Variants of a minibinder against a DUF1307 domain-containing protein

The target is a DUF1307 domain-containing protein: MKKKMVMFCMVLLLAACQGSAKDKNVSCEFDSGASGVTEKVDVTYDSDKKVKSLIVSQEAALADYLFEDYEVKELEQLYKDKYVNPNKKQEGLTFDISVDEKAKKLSVKVEVDTSKVSEADMTELGLNDFKKVDDLVKGLKANNYTCGKIK

The starting minibinder: MSEQEQMREAARRLFALINARDVSSESARELVERLEELAKEGPANNDDAREFLRYYKETDDDELKRSYAILAFFLLGFSFIELTQ

Backbone model:
């Protein structure tokens, strides 16, 4: 059956995660202000402070009248063609690009599995020191991100 | 300096001007023109970025200028971490 035990485990895992210290999380945020750009980096790390995964979420506010000249699907396709290439090796990276006409936002989300991603791909994302949470957070703070506490 | 590094530097400077709300200055226009010229030698995505940079120059609306610059930066492959350095 395709219906997984995960549904029941998800309920139990949610309760356990609220009281568990197996994996830990820290978030770093950047808000450009006048340029209308925000970025959030959500870091999942283990008890040895090794980074297990990252979610990089970028949002850009766009002018209202831009959509008088562009269809949402045209803009989304332009950016999907840039970041999501089925003929290019992108192990450990999952991209989600969307344009929200009502919110007037371009969103680029990249999920990173650090057990699979190459260092070259992380360098292209600007995240060279990504393997240990302390180094990653230090680098982001040096670039004016505001970060939570590492446990 | 490589053309990619020159594009990155011009983009950083333009991003700083955008953050200072200085999108219509001569300095901003010169950086947009420099980016447009540097992007001629790139892959097909650079053609679309150059089109947004042209639209930047053609509009009098500061919010459209900002939007076109941001759209172009994404197509040129710059992360915002890179642009804030």

Every structure and every change in binding described here comes from computational prediction, and none has been measured.

1. Does binding go up, go down or stay flat with glutamate in place of the binder's Asp62? Prediction: Flat. This position in helix 4 makes no lasting contact with the target as either residue. The edit lengthens the side chain and keeps its negative charge, and the extra reach apparently finds no partner. The starting design remains the incumbent, the best design so far and the one that receives the next edit.

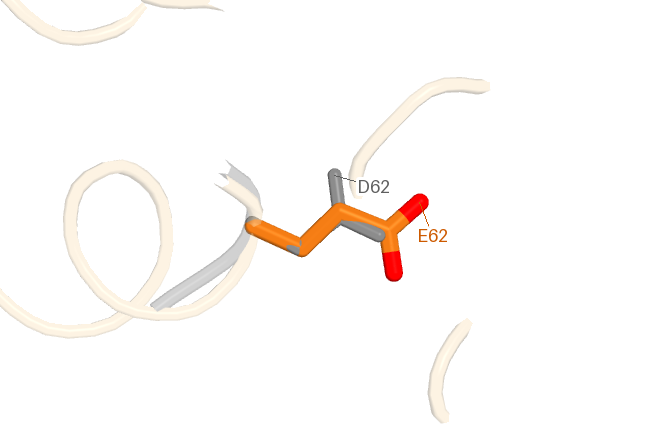
Glutamate in place of binder Asp62, with the old side chain gray and the new one orange; target residues would be blue, but none is near enough to draw. Each close-up shows one of several predicted models, with close polar atoms joined by dashes; a bond that most other predictions lack is treated as absent in the text.

2. Is a binder with lysine in place of Tyr55 and glycine in place of Phe74 expected to have enhanced, reduced or unchanged affinity? Prediction: Greatly enhanced. In helix 3, Lys55 rests against target Tyr70, which the old tyrosine only grazes. In helix 4, Gly74 gives up the ring's contacts with target Tyr79, Leu106 and Val108, while its backbone still hydrogen-bonds to target Tyr83. The flexible lysine may fit better, or removing the ring may relieve crowding, but neither edit can be credited alone. Both carry forward in the new incumbent.

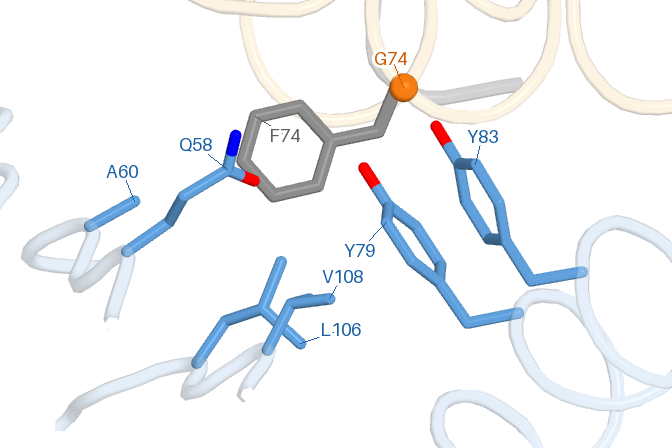
Glycine in place of binder Phe74, with target Gln58, Ala60, Tyr79, Tyr83, Leu106 and Val108.

3. How does complex formation respond to lysine in place of the binder's Ile18? Prediction: It is strongly disfavoured. Ile18, in helix 1, lies against Ser35 in a target loop, and lysine hardly engages that residue. Nearby, binder Asn19 loses its hydrogen bonds to Ser35, and binder Arg21 loses contact with target Ala34. A compact, branched hydrophobic side chain seems to seat this loop in a way that a long, charged one cannot. The incumbent stays.

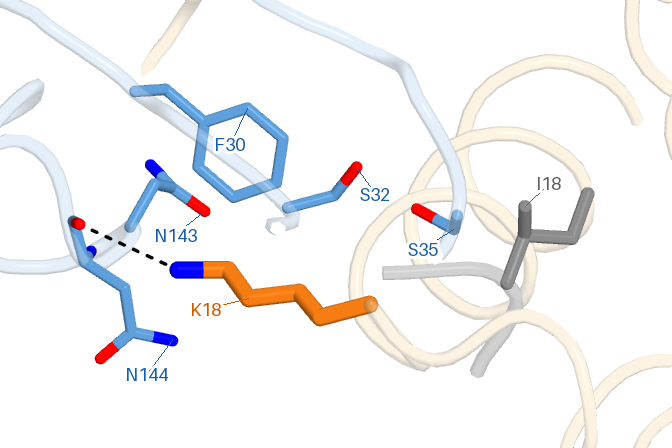
Lysine in place of binder Ile18, with the old binder laid onto the new pose, near target Phe30, Ser32, Ser35, Asn143 and Asn144.

4. With glutamate in place of Gly77 and proline in place of Glu82, is the binder modelled as stronger than the incumbent? Prediction: No, about equivalent. Loop position 77 only skims target Lys82 and Tyr83 before and after. In helix 5, position 82 loses a faint contact with target Gly126, and binder Ile81 parts from target Tyr145. Together these changes appear to cost little, and neither edit is kept.

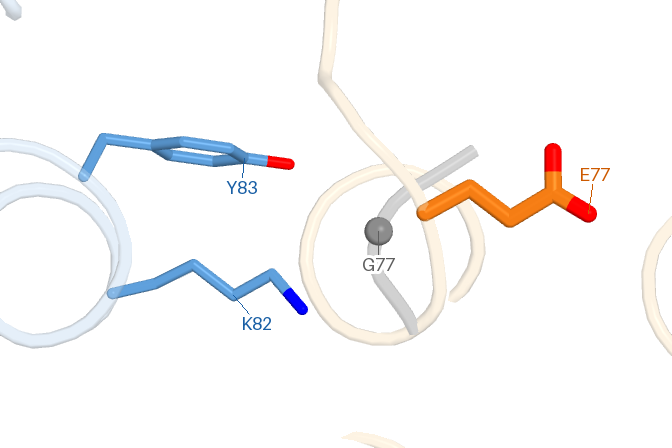
Glutamate in place of binder Gly77, beside target Lys82 and Tyr83.

5. What happens to affinity when the binder has histidine in place of Glu82? Prediction: Affinity rises. Where glutamate merely brushes target Gly126, histidine lies against Glu124 and Gly126 and hydrogen-bonds to the target backbone at Thr123, Glu124 and Gly126. Binder Ile81 also gains contact with Gly126. Histidine can donate hydrogen bonds to backbone carbonyls, which neither charged glutamate nor proline can do, and this plausibly explains the gain. His82 joins the incumbent.

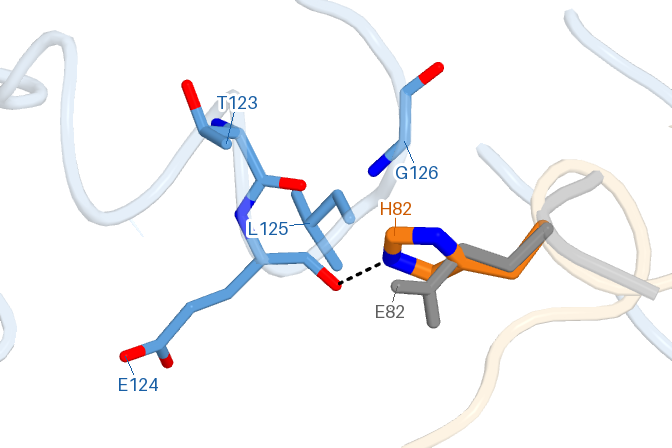
Histidine in place of binder Glu82, with target Thr123, Glu124, Leu125 and Gly126.

6. What word describes the binding consequence of tyrosine in place of the binder's Phe52 together with glutamate in place of its Leu71? Prediction: Decline, and a steep one. In the incumbent, Phe52 of helix 3 meets target Tyr70 and Leu78, while Leu71 of helix 4 nestles among target Leu62, Leu66 and Tyr79. The variant cannot be placed reliably on the target, so its contacts are unknown. Burying a charge among nonpolar groups is a likely penalty, though the tyrosine may contribute. Both edits are dropped.

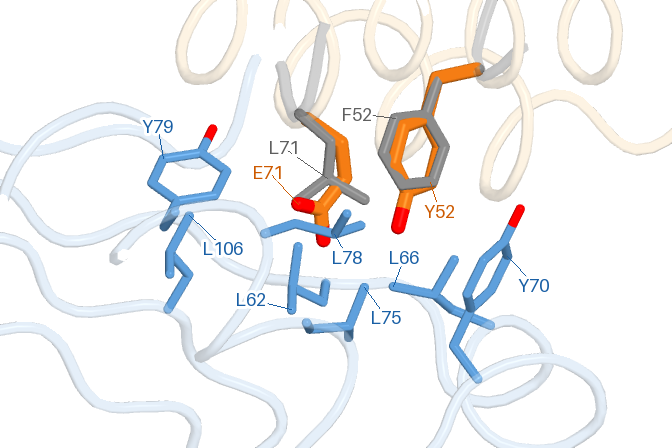
Glutamate in place of binder Leu71 and tyrosine in place of Phe52, laid onto the earlier design's pose, with target residues including Leu62, Leu66, Tyr70, Leu78 and Tyr79.

7. Up, down or flat: where does binding go when the binder has phenylalanine in place of Leu75 and lysine in place of Phe80? Prediction: Far down. In helix 4, Phe75 retains target Leu78 and Tyr79 and adds Lys82. In helix 5, Lys80 keeps target Val37 but trades Gln58 for Glu39. Despite gains elsewhere, binder Asp48 and Phe52 lose target Leu78, and the backbone of binder Ile70 loses its bond to Tyr79. The larger ring may displace its neighbours, but either edit could be responsible. Neither is kept.

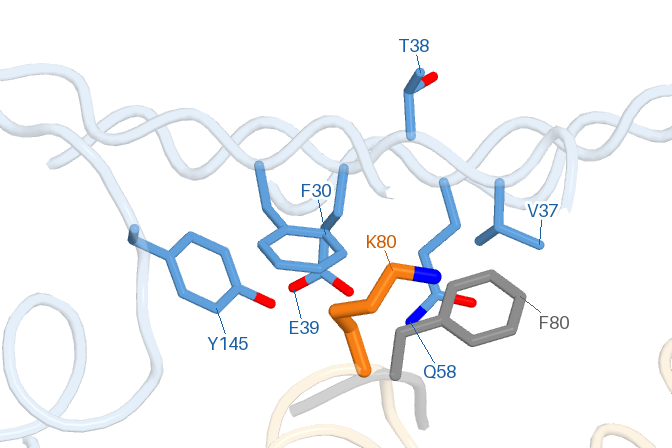
Lysine in place of binder Phe80, with target Phe30, Val37, Thr38, Glu39, Gln58 and Tyr145.

8. Is proline in place of the binder's Phe52 affinity-enhancing, affinity-reducing or neutral? Prediction: Affinity-reducing. The aromatic ring covers target Tyr70 and Leu78, whereas proline scarcely reaches Tyr70. Binder Lys55 leaves Tyr70 for a salt bridge with target Asp69, and binder Leu71 loses target Leu62. New contacts seem unable to repay the lost hydrophobic cover, and proline may also distort helix 3. The incumbent keeps Phe52.

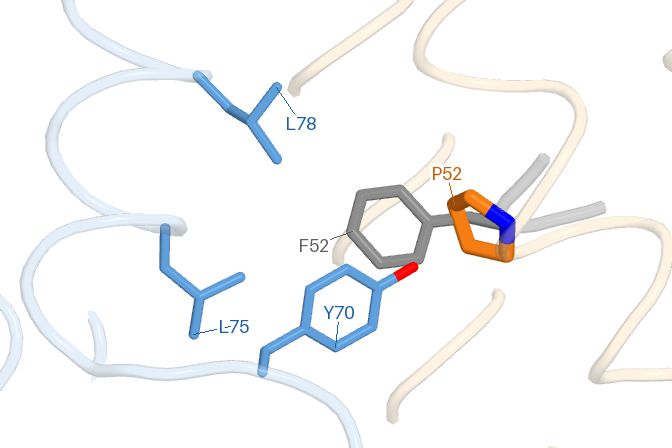
Proline in place of binder Phe52, facing target Tyr70, Leu75 and Leu78.

9. What does asparagine in place of the binder's Thr84 do to complex formation? Prediction: It leaves it essentially unaffected. Thr84, in helix 5, touches target Phe30 and Asn143 and hydrogen-bonds to the latter's backbone. Asn84 instead bonds through its own backbone to target Asn144, while the backbone of binder Ile81 picks up Asn143. One arrangement apparently compensates for the other, and the incumbent is unchanged.

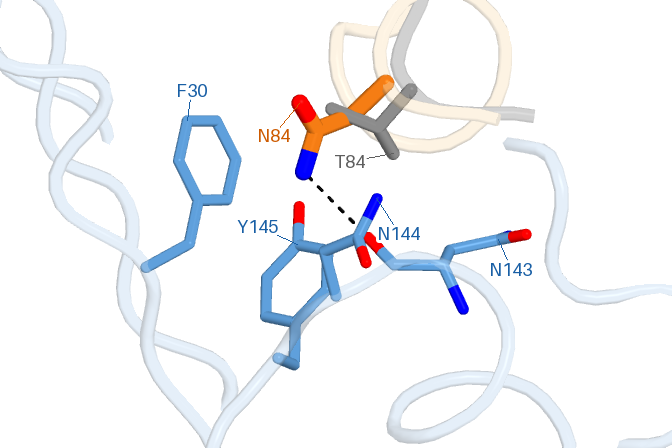
Asparagine in place of binder Thr84, with target Phe30, Asn143, Asn144 and Tyr145.

10. Is a binder with alanine in place of Leu71 expected to be stronger than the incumbent? Prediction: No, much weaker. Leucine fills the space between target Leu62, Leu66 and Tyr79, and with alanine no dependable bound arrangement emerges. Alanine suits a helix and adds no charge, so this single edit points to the loss of hydrophobic bulk as the cause. Leu71 stays.

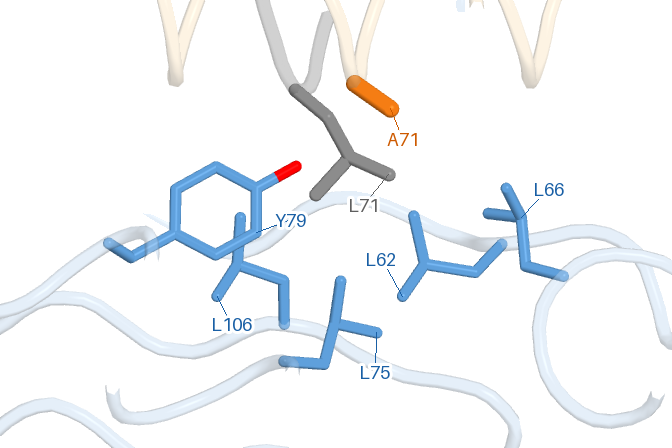
Alanine in place of binder Leu71, with target Leu62, Leu66, Leu75, Tyr79 and Leu106.

11. What becomes of affinity with threonine in place of the binder's Gln85? Prediction: Affinity holds steady. At the end of the chain, glutamine only grazes target Gly126 and Asn143. Threonine sits more closely against Asn143, while binder His82 loses its bond to the backbone of target Thr123. Chain ends are often mobile, so a closer contact here may be worth little. The edit is not carried forward.

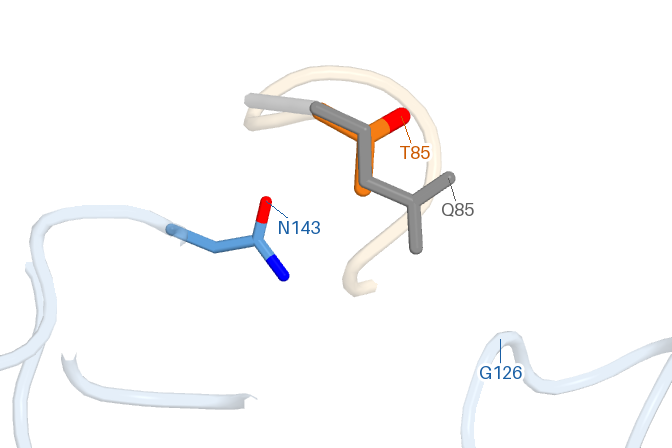
Threonine in place of binder Gln85, near target Gly126 and Asn143.

12. What follows for binding from glutamate in place of the binder's Ile70 and tyrosine in place of its Phe80? Prediction: Decline. Position 70, in helix 4, still touches target Val37 and bonds through its backbone to Tyr79, and position 80 still meets target Val37 and Gln58. Binder Leu71 loses target Leu62, but otherwise the contacts explain little. Both edits add polarity beside a nonpolar valine, which may be costly. The incumbent stands.

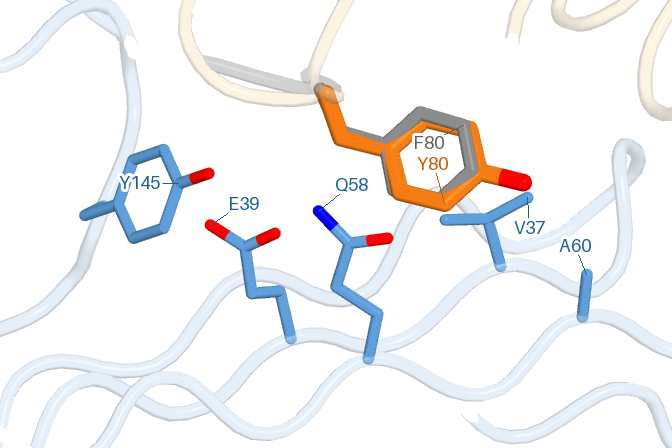
Tyrosine in place of binder Phe80, with target Val37, Glu39, Gln58, Ala60 and Tyr145.

13. Does proline in place of the binder's Phe80 send binding up, send it down or leave it flat? Prediction: Up. Proline keeps target Gln58 and exchanges Val37 for Phe30 and Glu39, all on the target's strands. Binder His82 gains target Leu125, although it and binder Ser79 give up some hydrogen bonding to the target backbone. Proline is often comfortable near the start of a helix, and its compact ring may help helix 5 settle against the strands. This variant becomes the incumbent.

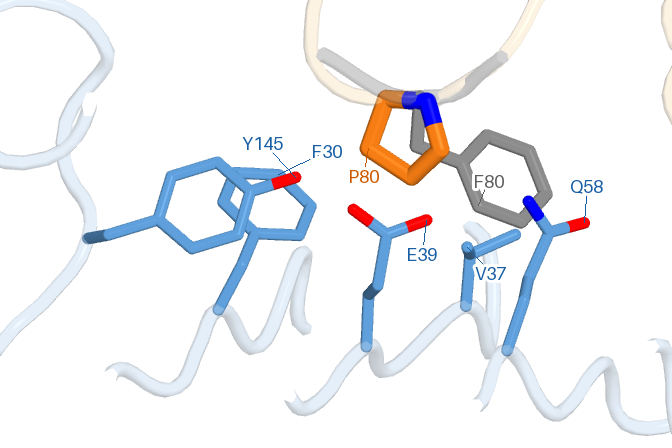
Proline in place of binder Phe80, with target Phe30, Val37, Glu39, Gln58 and Tyr145.

14. Does aspartate in place of the binder's Asn19 count as affinity-enhancing, affinity-reducing or neutral? Prediction: Neutral. From helix 1, asparagine hydrogen-bonds to the side chain and backbone of target Ser35. Aspartate bonds instead to target Ser32 and the backbone of Ala34. The loop seems to offer alternative partners to a small polar residue. The incumbent retains Asn19.

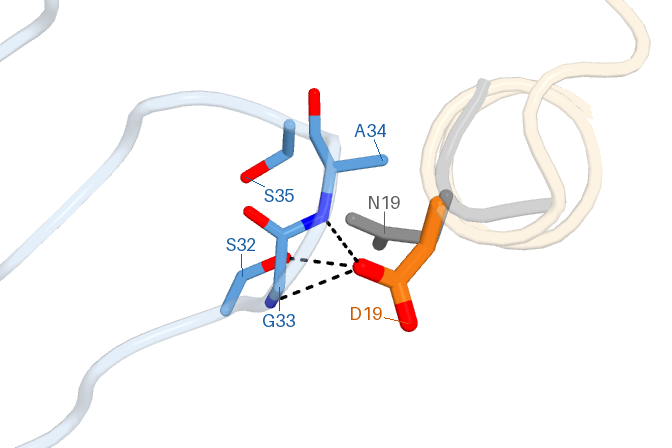
Aspartate in place of binder Asn19, beside target Ser32, Gly33, Ala34 and Ser35.

15. How does complex formation fare with aspartate in place of the binder's Leu75? Prediction: It is heavily disfavoured. This helix 4 leucine lies against target Leu78 and Tyr79, and the variant yields no trustworthy placement from which to read new contacts. A short, charged side chain would probably cover this nonpolar surface poorly and pay a price for shedding water. The edit is set aside.

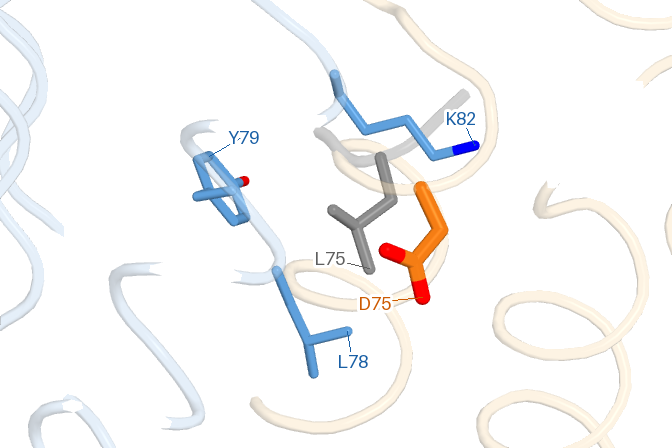
Aspartate in place of binder Leu75, with target Leu78, Tyr79 and Lys82.

16. Do glutamate in place of Tyr68 and tyrosine in place of Leu71 make the modelled binder stronger than the incumbent? Prediction: No, far weaker. In the incumbent, both helix 4 residues touch target Leu66, and Leu71 also meets Leu62 and Tyr79. The variant sits differently on the target, with Glu68 lacking a consistent partner and Tyr71 against target Ala61. The pair probably spoils the hydrophobic fit, though their shares cannot be separated. Neither is kept.

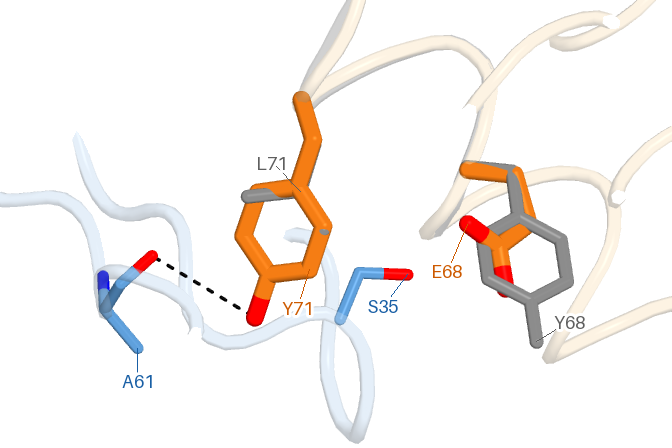
Tyrosine in place of binder Leu71 and glutamate in place of Tyr68, with the old binder laid onto the new pose, near target Ser35 and Ala61.

17. What happens to affinity with phenylalanine in place of the binder's Leu71? Prediction: Affinity falls. The ring keeps target Leu62 and Tyr79 and reaches the target's Leu75, but contact with Leu66 and the backbone hydrogen bond to Tyr79 disappear. Binder Ser67 also loses Leu62, although binder Glu63 and Ile70 gain contacts. Taken with the alanine result, this suggests that the site selects for size and shape as well as hydrophobicity. Leucine remains.

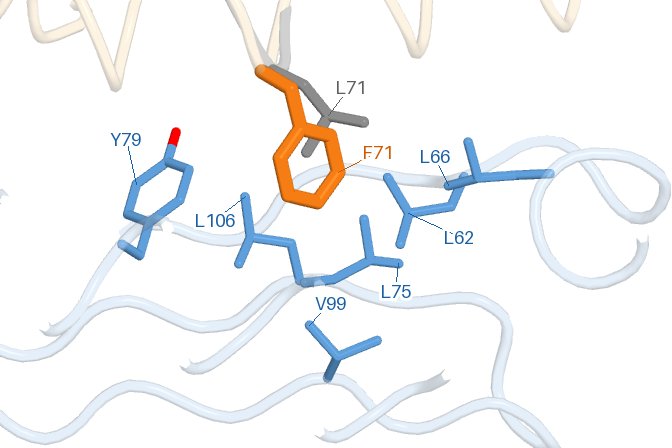
Phenylalanine in place of binder Leu71, among target Leu62, Leu66, Leu75, Tyr79, Val99 and Leu106.

18. Which word sums up the effect on binding of leucine in place of the binder's Ile18 and arginine in place of its Leu76? Prediction: Decline, a large one. Leu18 no longer holds target Ser35, binder Phe15 loses target Phe30 and Ser35, and binder Asn19 loses its bond to the Ser35 backbone. Position 76, in helix 4, only brushes target Lys82 either way. The losses cluster around position 18, hinting that isoleucine's branching matters, but arginine cannot be ruled out. Both edits are dropped.

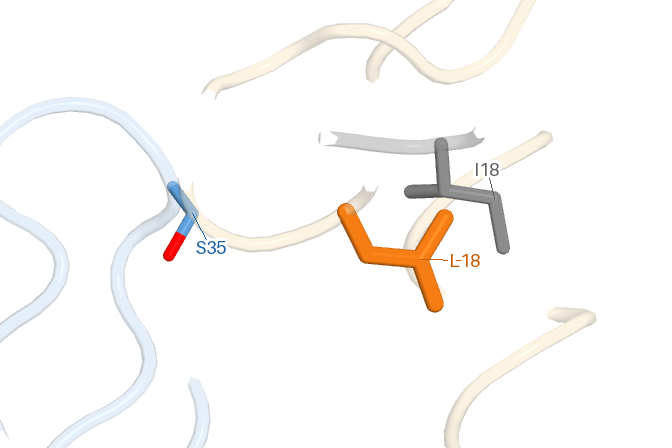
Leucine in place of binder Ile18, with target Ser35.

The best design overall is the incumbent from trial 13, which is predicted to bind far better than the start. It has lysine in place of Tyr55, glycine in place of Phe74, proline in place of Phe80 and histidine in place of Glu82, and its interface is modelled with confidence.

Its sequence: MSEQEQMREAARRLFALINARDVSSESARELVERLEELAKEGPANNDDAREFLRKYKETDDDELKRSYAILAFGLLGFSPIHLTQ

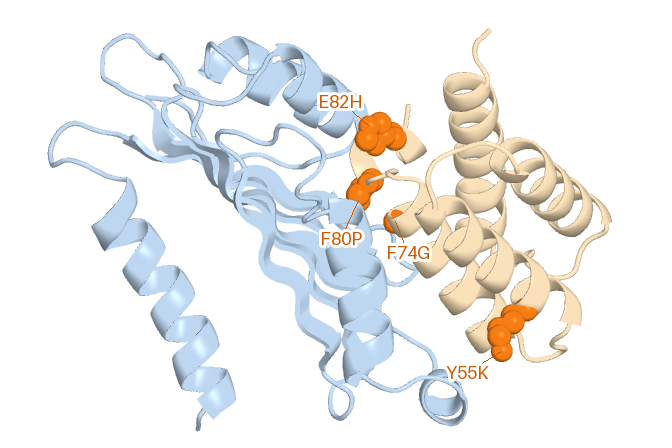
The whole final complex, with the target pale blue, the binder pale orange and the side chains that differ from the start shown as orange spheres.

What, then, does this target want from a binder? The predictions favour a closely fitted hydrophobic centre. Binder Leu71 and Leu75, flanked by Phe52 and Tyr68, cover the helical surface formed around target Leu66, Leu78 and Tyr79, along with nearby Leu62 and Tyr70. Leucine is the best residue tried at binder position 71, where both smaller and larger side chains lower predicted binding. Binder Lys55 and Gly74 are favoured as a pair.

Around that centre, the predictions favour isoleucine at binder position 18 and a small hydrogen-bonding residue at 19 for the target's Ser35 loop. In helix 5 they favour a compact proline at 80 against the target's strands, and histidine at 82 to bond with the backbone around target Glu124. Binder positions 62, 77, 84 and 85 tolerate the edits tried, without gain. The predictions argue against negative charge at binder positions 71 and 75, against lysine at 18, and against trading the aromatic ring at 52 for proline.